Mutating a nanobody against a DoxX family protein

The target is a DoxX family protein from Actinomycetes: MFKTTPAQFAARLFPGLFFLDSGLGKFNADKETADYLQGFASVGMPLATKVDSKTFTKALSIAEIATGAALVAPFVPNRVAGAALTAFSAGFMSLYLRAPGVRKEGSLSPTPDGLALAKDSWILGIGAALLLADSDFNKSKRNR

Our starting binder is this nanobody, numbered sequentially along its chain: EVQLVESGGGLVQAGGSLRLSCVASGIAIEYLSLAWYRQPPGNERDWVATIEGALTAYADSVKGRFTVSRDNAKNTLYLQMNSLEPEDTATYYCWDYDYKIWGQGTLVTVSS

In silico complex, binder last:
């Protein structure tokens, strides 16, 4: 069974390390940090306010750590890692589609202030590629 | 060294308006992820508003009355507070998520 190819290594490793770092940074967040994160999340996901901010932030931390671990672990299938990444990027795109001021009027094109959030669509592209374009990698694993 | 300094607090009558300022030093403000908090007398610090790029978010208690903004040329974060109520009386703080630093706070007193 192949552990990685250069393309697979690059496609999963760096997003995985980002998610691990991000999740670890949130695990023991204080109240103020948790309030900030929940407030931000509520713009794209209003149901985020249904729990207290520290519970919300801990759950987010665990989800990010799990996603990052799944991405960097070569024995995790690309479809599993891709599904996790796609789920997170869907949340980012919900924020992009709902937040005022990030898109030009009547368009999906970003304003200068929305550009960073628009670039989170690259993570959606990576997730989709792992789900859909992984047939050759999975075929390699099956031929063992 | 990154520092945040608030100003603009004071005494205002209910229904009035006040604009708070938070000047950043040591880094360009566009690299910060900023928020406003307030601490009513004898109470815990409460989140008020957040701005990062074009994204703004507000606590339910201040939606429609308060507006957060920034001026990158002046390296300053603003909080425009309209229709002030006595319940808005608090020390207001500027906070940065990335460096986890607080300003010293500015007192806002709203009298009836």
């Amino acid at each position: 069974m192949f552990k990685t190819t250069p393309a697979q290594f690059a496609a999963r490793l760096f997003p995985g390390l980002f998610f691990l770092d991000s999740g670890l940074g949130k695990f023991n967040a204080d109240k103020e940090t948790a309030d900030y994160l929940q407030g931000f999340a509520s713009v794209g996901m209003p149901l985020a306010t249904k729990v207290d901010s520290k519970t919300f932030t801990k759950a987010l931390s665990i989800a990010e750590i799990a996603t990052g671990a799944a991405l960097v672990a070569p024995f995790v299938p690309n479809r599993v890692a891709g599904a996790a990444l796609t789920a997170f990027s869907a949340g980012f795109m919900s924020l992009y589609l709902r937040a005022p001021g990030v898109r030009k009027e009547g368009s999906l094109s970003p304003t200068p202030d929305g550009l960073a959030l628009a670039k989170d669509s690259w993570i959606l592209g990576i997730g989709a590629a792992l789900l859909l374009a992984d047939s050759d990698f999975n075929k390699s694993k099956r031929n063992r | 060294e990154v520092q945040l300094v608030e100003s603009g607090g004071g005494l205002v009558q209910a229904g009035g308006s006040l604009r708070l300022s938070c000047v950043a030093s040591g880094i360009a403000i566009e690299y910060l992820s900023l928020a406003w908090y307030r601490q009513p007398p004898g109470n815990e610090r409460d989140w008020v508003a957040t701005i990062e790029g074009a994204l703004t978010a507000y606590a339910d208690s201040v939606k429609g009355r308060f507006t957060v903004s920034r001026d990158n040329a002046k390296n300053t974060l603003y909080l425009q507070m309209n229709s002030l109520e006595p319940e808005d009386t608090a020390t207001y703080y500027c906070w940065d998520y990335d460096y986890k630093i607080w300003g010293q706070g500015t007192l806002v007193t709203v009298s009836s």

Every structure and outcome here is a computer prediction, not a measurement.

1. A note on the binder mutations Glu52 to Tyr and Leu55 to Ser, both in CDR2: predicted binding goes down. Glu52 hydrogen-bonds to target Tyr36, while Tyr52 bonds to the backbone of target Tyr36 and Phe40. Leu55 nestles among the target's Phe40, Leu95, Val102 and Leu117, but serine reaches only target Pro100. Leaving that hydrophobic patch may be the cost, though the mutations are not separated. The starting design remains the current lead.

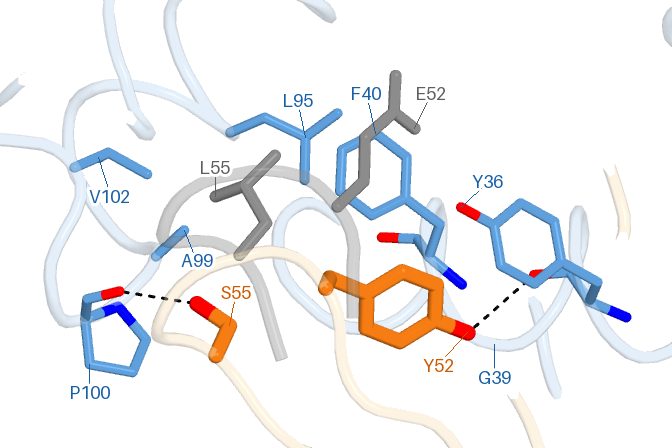
Glu52 to Tyr and Leu55 to Ser, with old side chains gray, new ones orange, and target residues including Tyr36, Phe40 and Pro100 blue. Throughout, dashed lines are the polar contacts of just the one model drawn; only those that persist from model to model count as bonds in the text.

2. The predicted consequence of Thr56 to Ser, in CDR2, is preserved binding. Either side chain only grazes target Val43, so threonine's extra methyl group seems to contribute little. We keep Thr56.

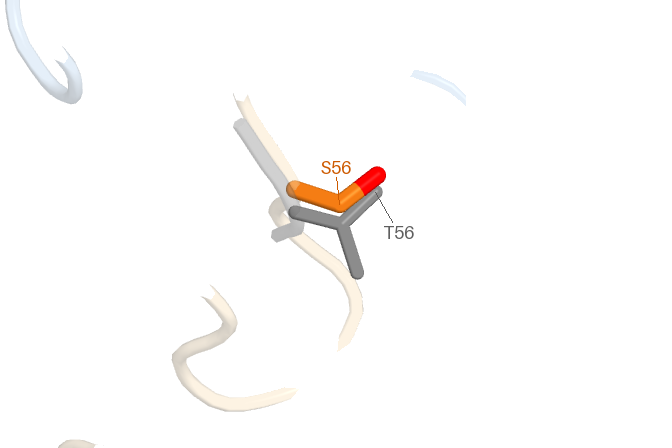
Thr56 to Ser, with no target residue near enough to draw.

3. Given Ala57 to Tyr, also in CDR2, we would expect diminished binding. Alanine just brushes target Gly39, Phe40 and Val43. Tyrosine lies against them and hydrogen-bonds to the Phe40 backbone, while binder Ala54 loses target Val102. These mostly richer contacts do not explain the decline. Ala57 stays.

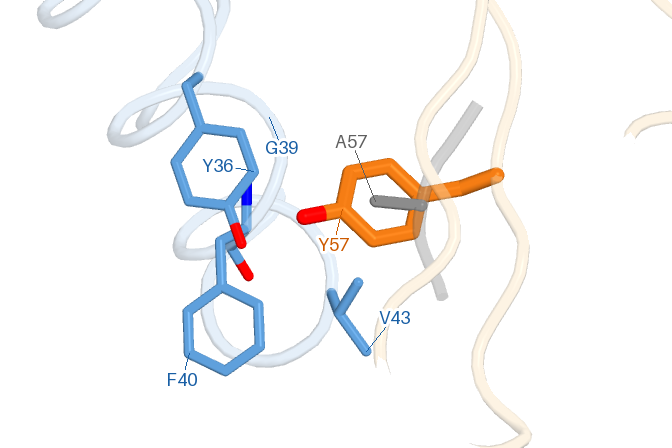
Ala57 to Tyr beside target Tyr36, Gly39, Phe40 and Val43.

4. Consider Leu55 to Met with Ala57 to Val. Relative to the current lead, computed affinity is about level. Methionine keeps target Phe40 but trades the target's Leu95, Val102 and Leu117 for Val43 and Pro100. Valine settles against target Gly39 and Val43, and the backbone of binder Ala54 gains a hydrogen bond to target Asp113. Gains and losses may cancel, and neither mutation is kept.

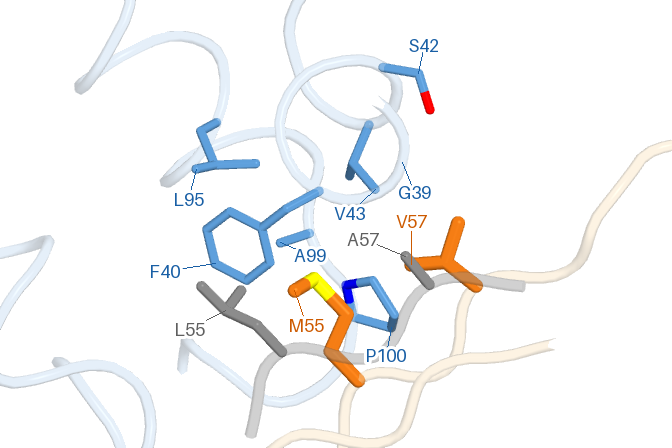
Leu55 to Met and Ala57 to Val near target Gly39, Phe40, Val43 and Pro100.

5. Now we look at Ala54 to Lys, in CDR2, with Tyr97 to Pro, in CDR3. The prediction is greatly reduced binding. Ala54 ordinarily sits against target Gly101, Val102 and Asp113, and Tyr97 against target Thr33, Tyr36 and Leu37. This variant cannot be placed reliably on the target, so we have no new contacts to read. Lysine might crowd its site, or proline might distort CDR3. We discard both.

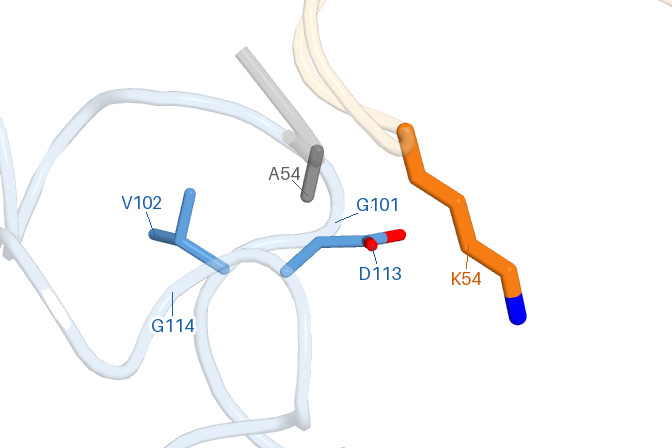
Ala54 to Lys with target Gly101, Val102, Asp113 and Gly114.

6. With Glu52 to Phe, the binder is predicted to grip the target about as well. The ring keeps contact with target Phe40 but gives up the hydrogen bond to target Tyr36, suggesting that this bond is dispensable here. The current lead stands.

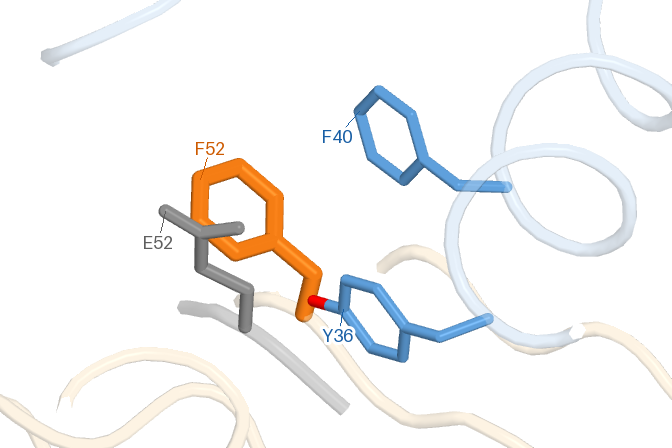
Glu52 to Phe beside target Tyr36 and Phe40.

7. A note on Glu52 to Asp: predicted binding stays put. The shorter acid likewise touches target Phe40 without bonding to target Tyr36. Since an aromatic ring and a small acid both serve, this position looks permissive. We retain Glu52.

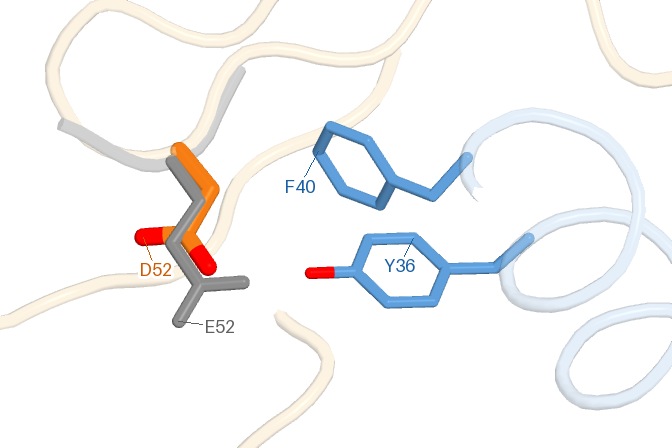
Glu52 to Asp beside target Tyr36 and Phe40.

8. The consequence of Leu55 to Ile is stronger predicted binding. The side chain holds on to target Phe40 and Leu95, and exchanges target Val102 and Leu117 for Val43 and Ala99. Isoleucine is similarly hydrophobic but branches closer to the backbone, so the gain plausibly comes from shape. This variant becomes the current lead.

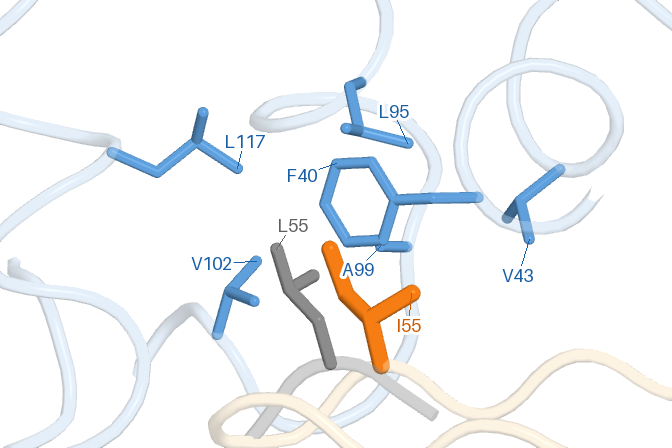
Leu55 to Ile among target Phe40, Val43, Leu95, Ala99, Val102 and Leu117.

9. Given Ala57 to Phe, expected binding is diminished. The ring presses on target Gly39 and Phe40, which alanine only skims, and binder Ser33 now leans on target Tyr36. However, binder Ile55 loses target Val43, binder Trp47 loses target Gly39, and binder Arg45 loses its backbone hydrogen bond to target Lys31. Accommodating the ring seems to disturb other contacts, and the current lead is unchanged.

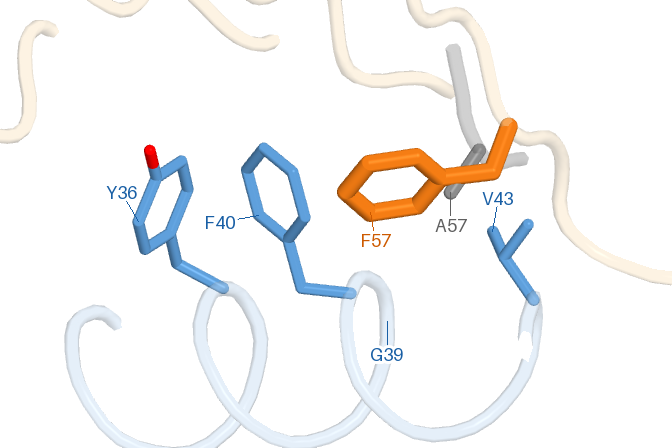
Ala57 to Phe near target Tyr36, Gly39, Phe40 and Val43.

10. Consider Ser33 to Ala, in CDR1, together with Ala57 to Phe. Relative to the current lead, predicted affinity is raised. Ser33 lightly touches target Tyr36, whereas Ala33 makes no lasting contact. The binder shifts, and Phe57 spreads across target Tyr36, Gly39, Phe40 and Val43. Binder Tyr37 moves its hydrogen bond from the target's Glu32 backbone to Asp35, and the backbone of binder Ala54 bonds to target Asp113. Only Ala33 distinguishes this from variant 9, so removing the hydroxyl may let the ring seat properly; Ala33 alone is untested. Both mutations join Ile55 in the current lead.

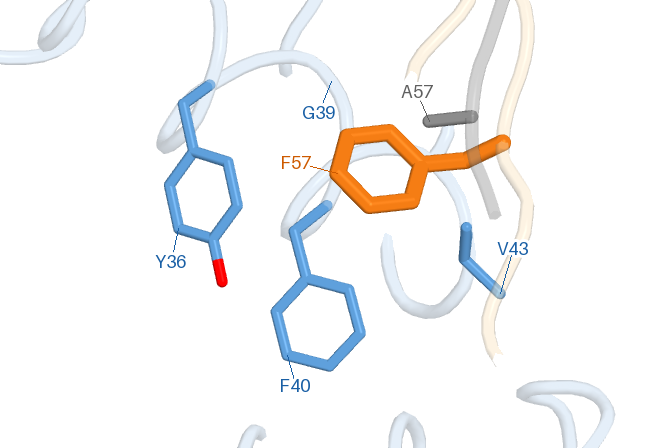
Ala57 to Phe with target Tyr36, Gly39, Phe40 and Val43.

11. Next we look at Glu30 to Lys, in CDR1, with Glu52 to Arg. The prediction is essentially no effect on binding. Binder position 30 stays clear of the target, and arginine, like glutamate, hydrogen-bonds to target Tyr36. A tyrosine hydroxyl can both donate and accept, which may be why either charge is tolerated. Neither mutation is kept.

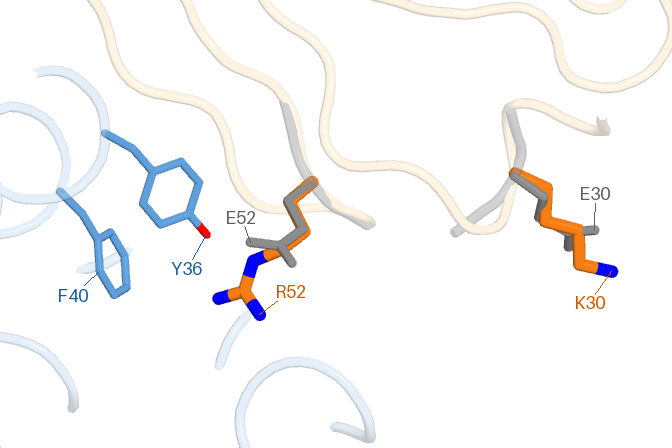
Glu30 to Lys and Glu52 to Arg, with target Tyr36 and Phe40.

12. With Ala54 to Thr, the modelled grip is about the same. Threonine retains the backbone hydrogen bond to target Asp113 and adds side-chain bonds to that residue and to the backbone of target Gly101. Such bonds may merely replace those made with water. Ala54 stays.

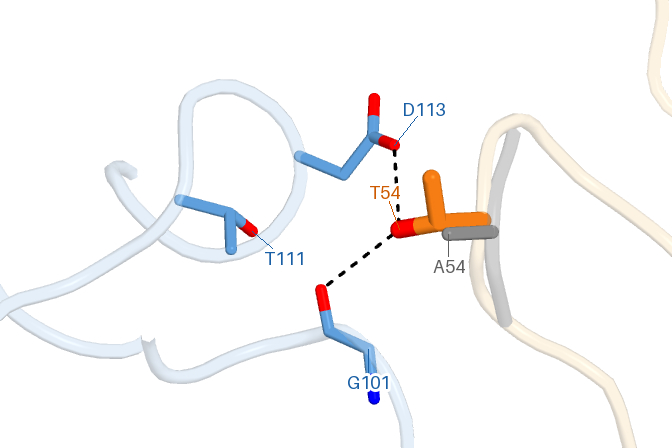
Ala54 to Thr near target Gly101, Thr111 and Asp113.

13. A note on Phe57 to Met: predicted binding falls sharply. Methionine still reaches target Gly39, Phe40 and Val43 but misses Tyr36. Binder Ile55 also loses target Asp113, and the salt bridge from binder Lys100 to target Asp30 disappears. A flexible hydrophobic chain apparently cannot replace the broad, rigid ring, so we keep Phe57.

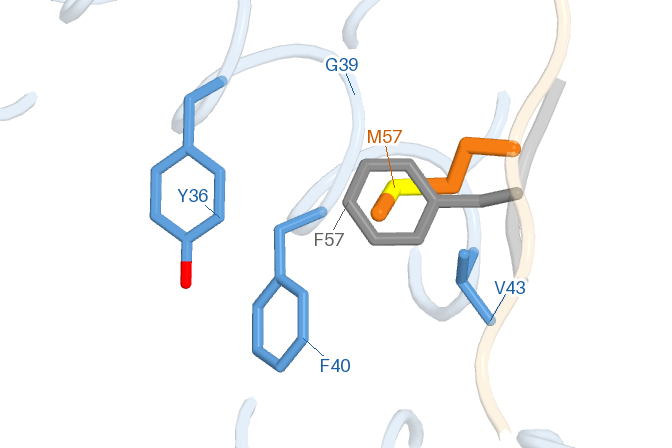
Phe57 to Met beside target Tyr36, Gly39, Phe40 and Val43.

14. The computed consequence of Phe57 to Ser with Tyr97 to His is greatly weakened binding. Of the ring's partners, serine retains only target Gly39. Histidine keeps target Tyr36 but exchanges target Glu32 for Thr33. Losing the Phe57 ring could be enough, judging by variant 13, but histidine's share is unknown. Both are dropped.

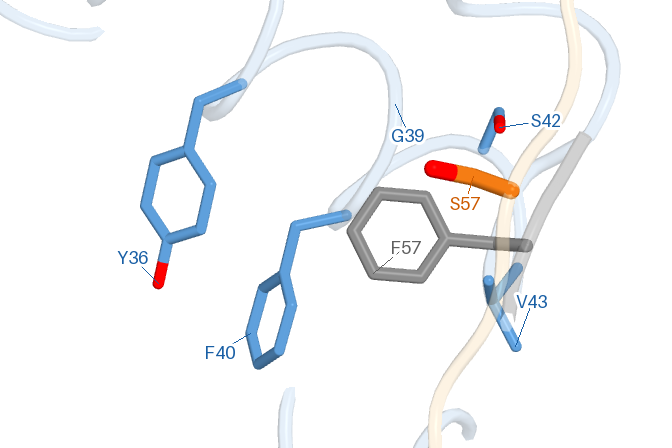
Phe57 to Ser near target Tyr36, Gly39, Phe40, Ser42 and Val43.

15. Given Glu52 to Asp with its CDR2 neighbor Gly53 to Ala, we would expect binding to be much the same. Aspartate preserves the hydrogen bond and contact with target Tyr36. The new methyl group meets target Asp113, which glycine scarcely reaches, while binder Ile55 lets go of it. This looks like an even trade, and the current lead stands.

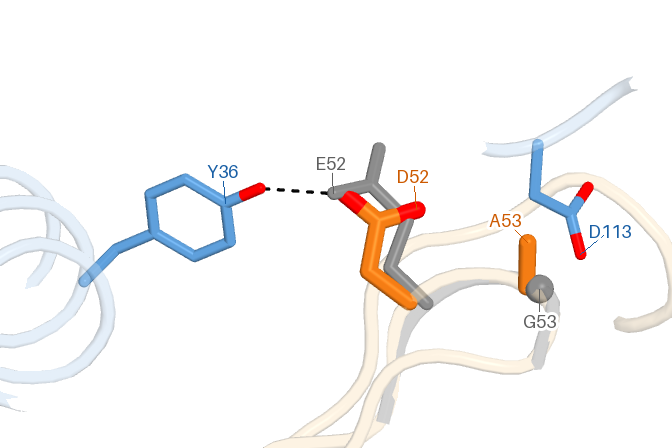
Glu52 to Asp and Gly53 to Ala, with target Tyr36 and Asp113.

16. Consider Glu52 to Ile with Tyr97 to Val. Against the current lead, predicted affinity is much lower. Isoleucine loses the hydrogen bond to target Tyr36 and hardly meets it, while valine keeps target Tyr36 but loses target Glu32. The tolerance of binder position 52 elsewhere points toward the loss of Tyr97, though neither mutation is isolated. We keep neither.

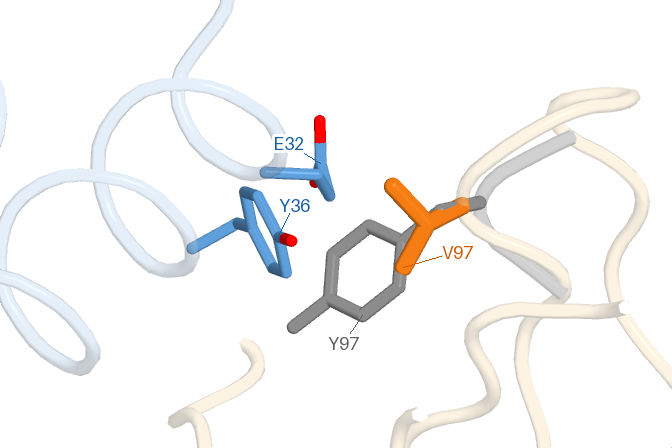
Tyr97 to Val beside target Glu32 and Tyr36.

17. We look at Glu30 to Lys by itself, and the prediction is that binding hardly moves. Neither side chain makes a persistent target contact, in agreement with variant 11. Glu30 stays.

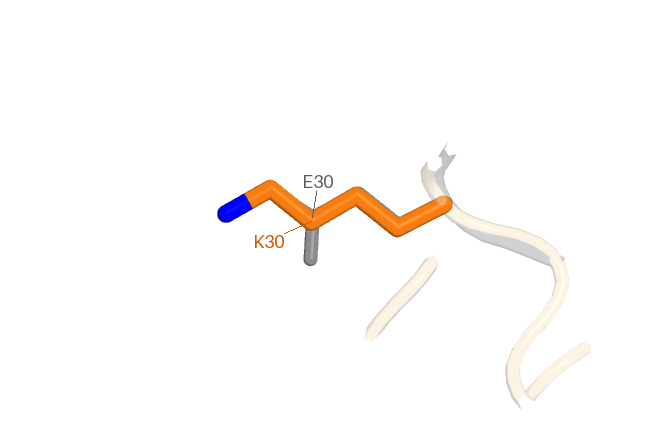
Glu30 to Lys, with no target residue near enough to draw.

18. With Thr56 to Ala and Phe57 to Ile, the binder is predicted to grip the target less well. Alanine gives up only a glancing touch on target Pro100. Isoleucine keeps target Gly39 and Phe40 but loses Tyr36 and Val43, which seems the likelier cause, although the mutations come together. Neither is carried forward.

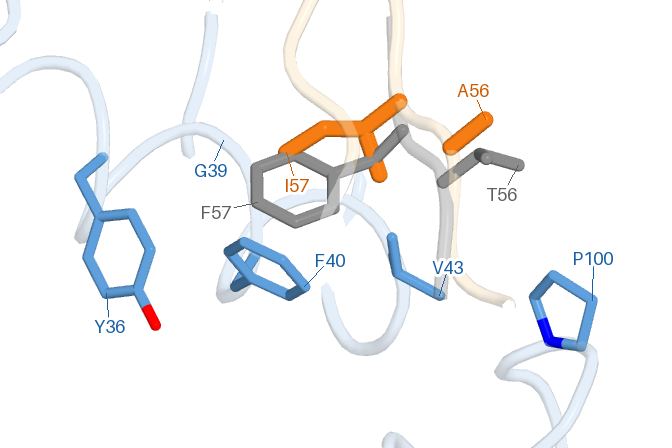
Thr56 to Ala and Phe57 to Ile near target Tyr36, Gly39, Phe40, Val43 and Pro100.

The best design overall is variant 10, carrying Ser33 to Ala, Leu55 to Ile and Ala57 to Phe: EVQLVESGGGLVQAGGSLRLSCVASGIAIEYLALAWYRQPPGNERDWVATIEGAITFYADSVKGRFTVSRDNAKNTLYLQMNSLEPEDTATYYCWDYDYKIWGQGTLVTVSS

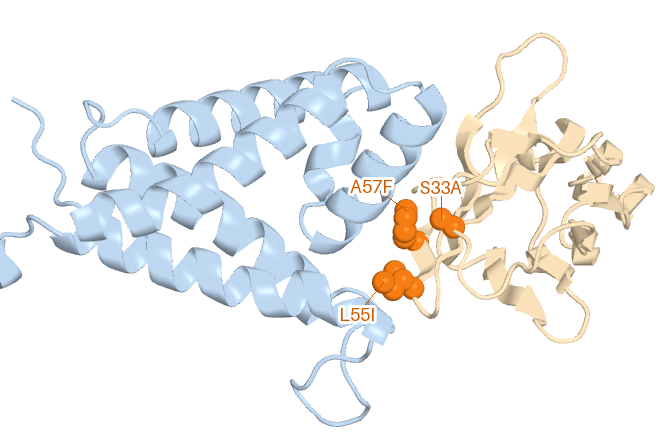
The final complex, with the target pale blue, the binder pale orange, and side chains that differ from the start as orange spheres.

Its predicted binding is far better than the starting design's, and its interface is modelled with moderate confidence.

So what does this target want? The predictions favor well-fitted hydrophobic cover on its helical stretch bearing Tyr36, Gly39, Phe40 and Val43. In the binder, that means isoleucine at 55 and phenylalanine at 57, provided that alanine sits at 33. Tyr97 appears worth keeping, although it is never mutated alone. Around this core, binder Tyr37 and Trp47 meet target Asp35, binder Trp95 and Trp102 rest on target Glu32, binder Lys100 pairs with target Asp30, and the backbone of binder Ala54 bonds to target Asp113.

Binder positions 30, 52 and 56 accept the single mutations tried without gain. The predictions disfavor an aromatic ring at 57 while Ser33 remains, smaller or more flexible replacements once Phe57 is seated, and probably a small polar residue at 55. Extra hydrogen bonds alone do not promise stronger predicted binding; how the side chains fit together seems to matter more.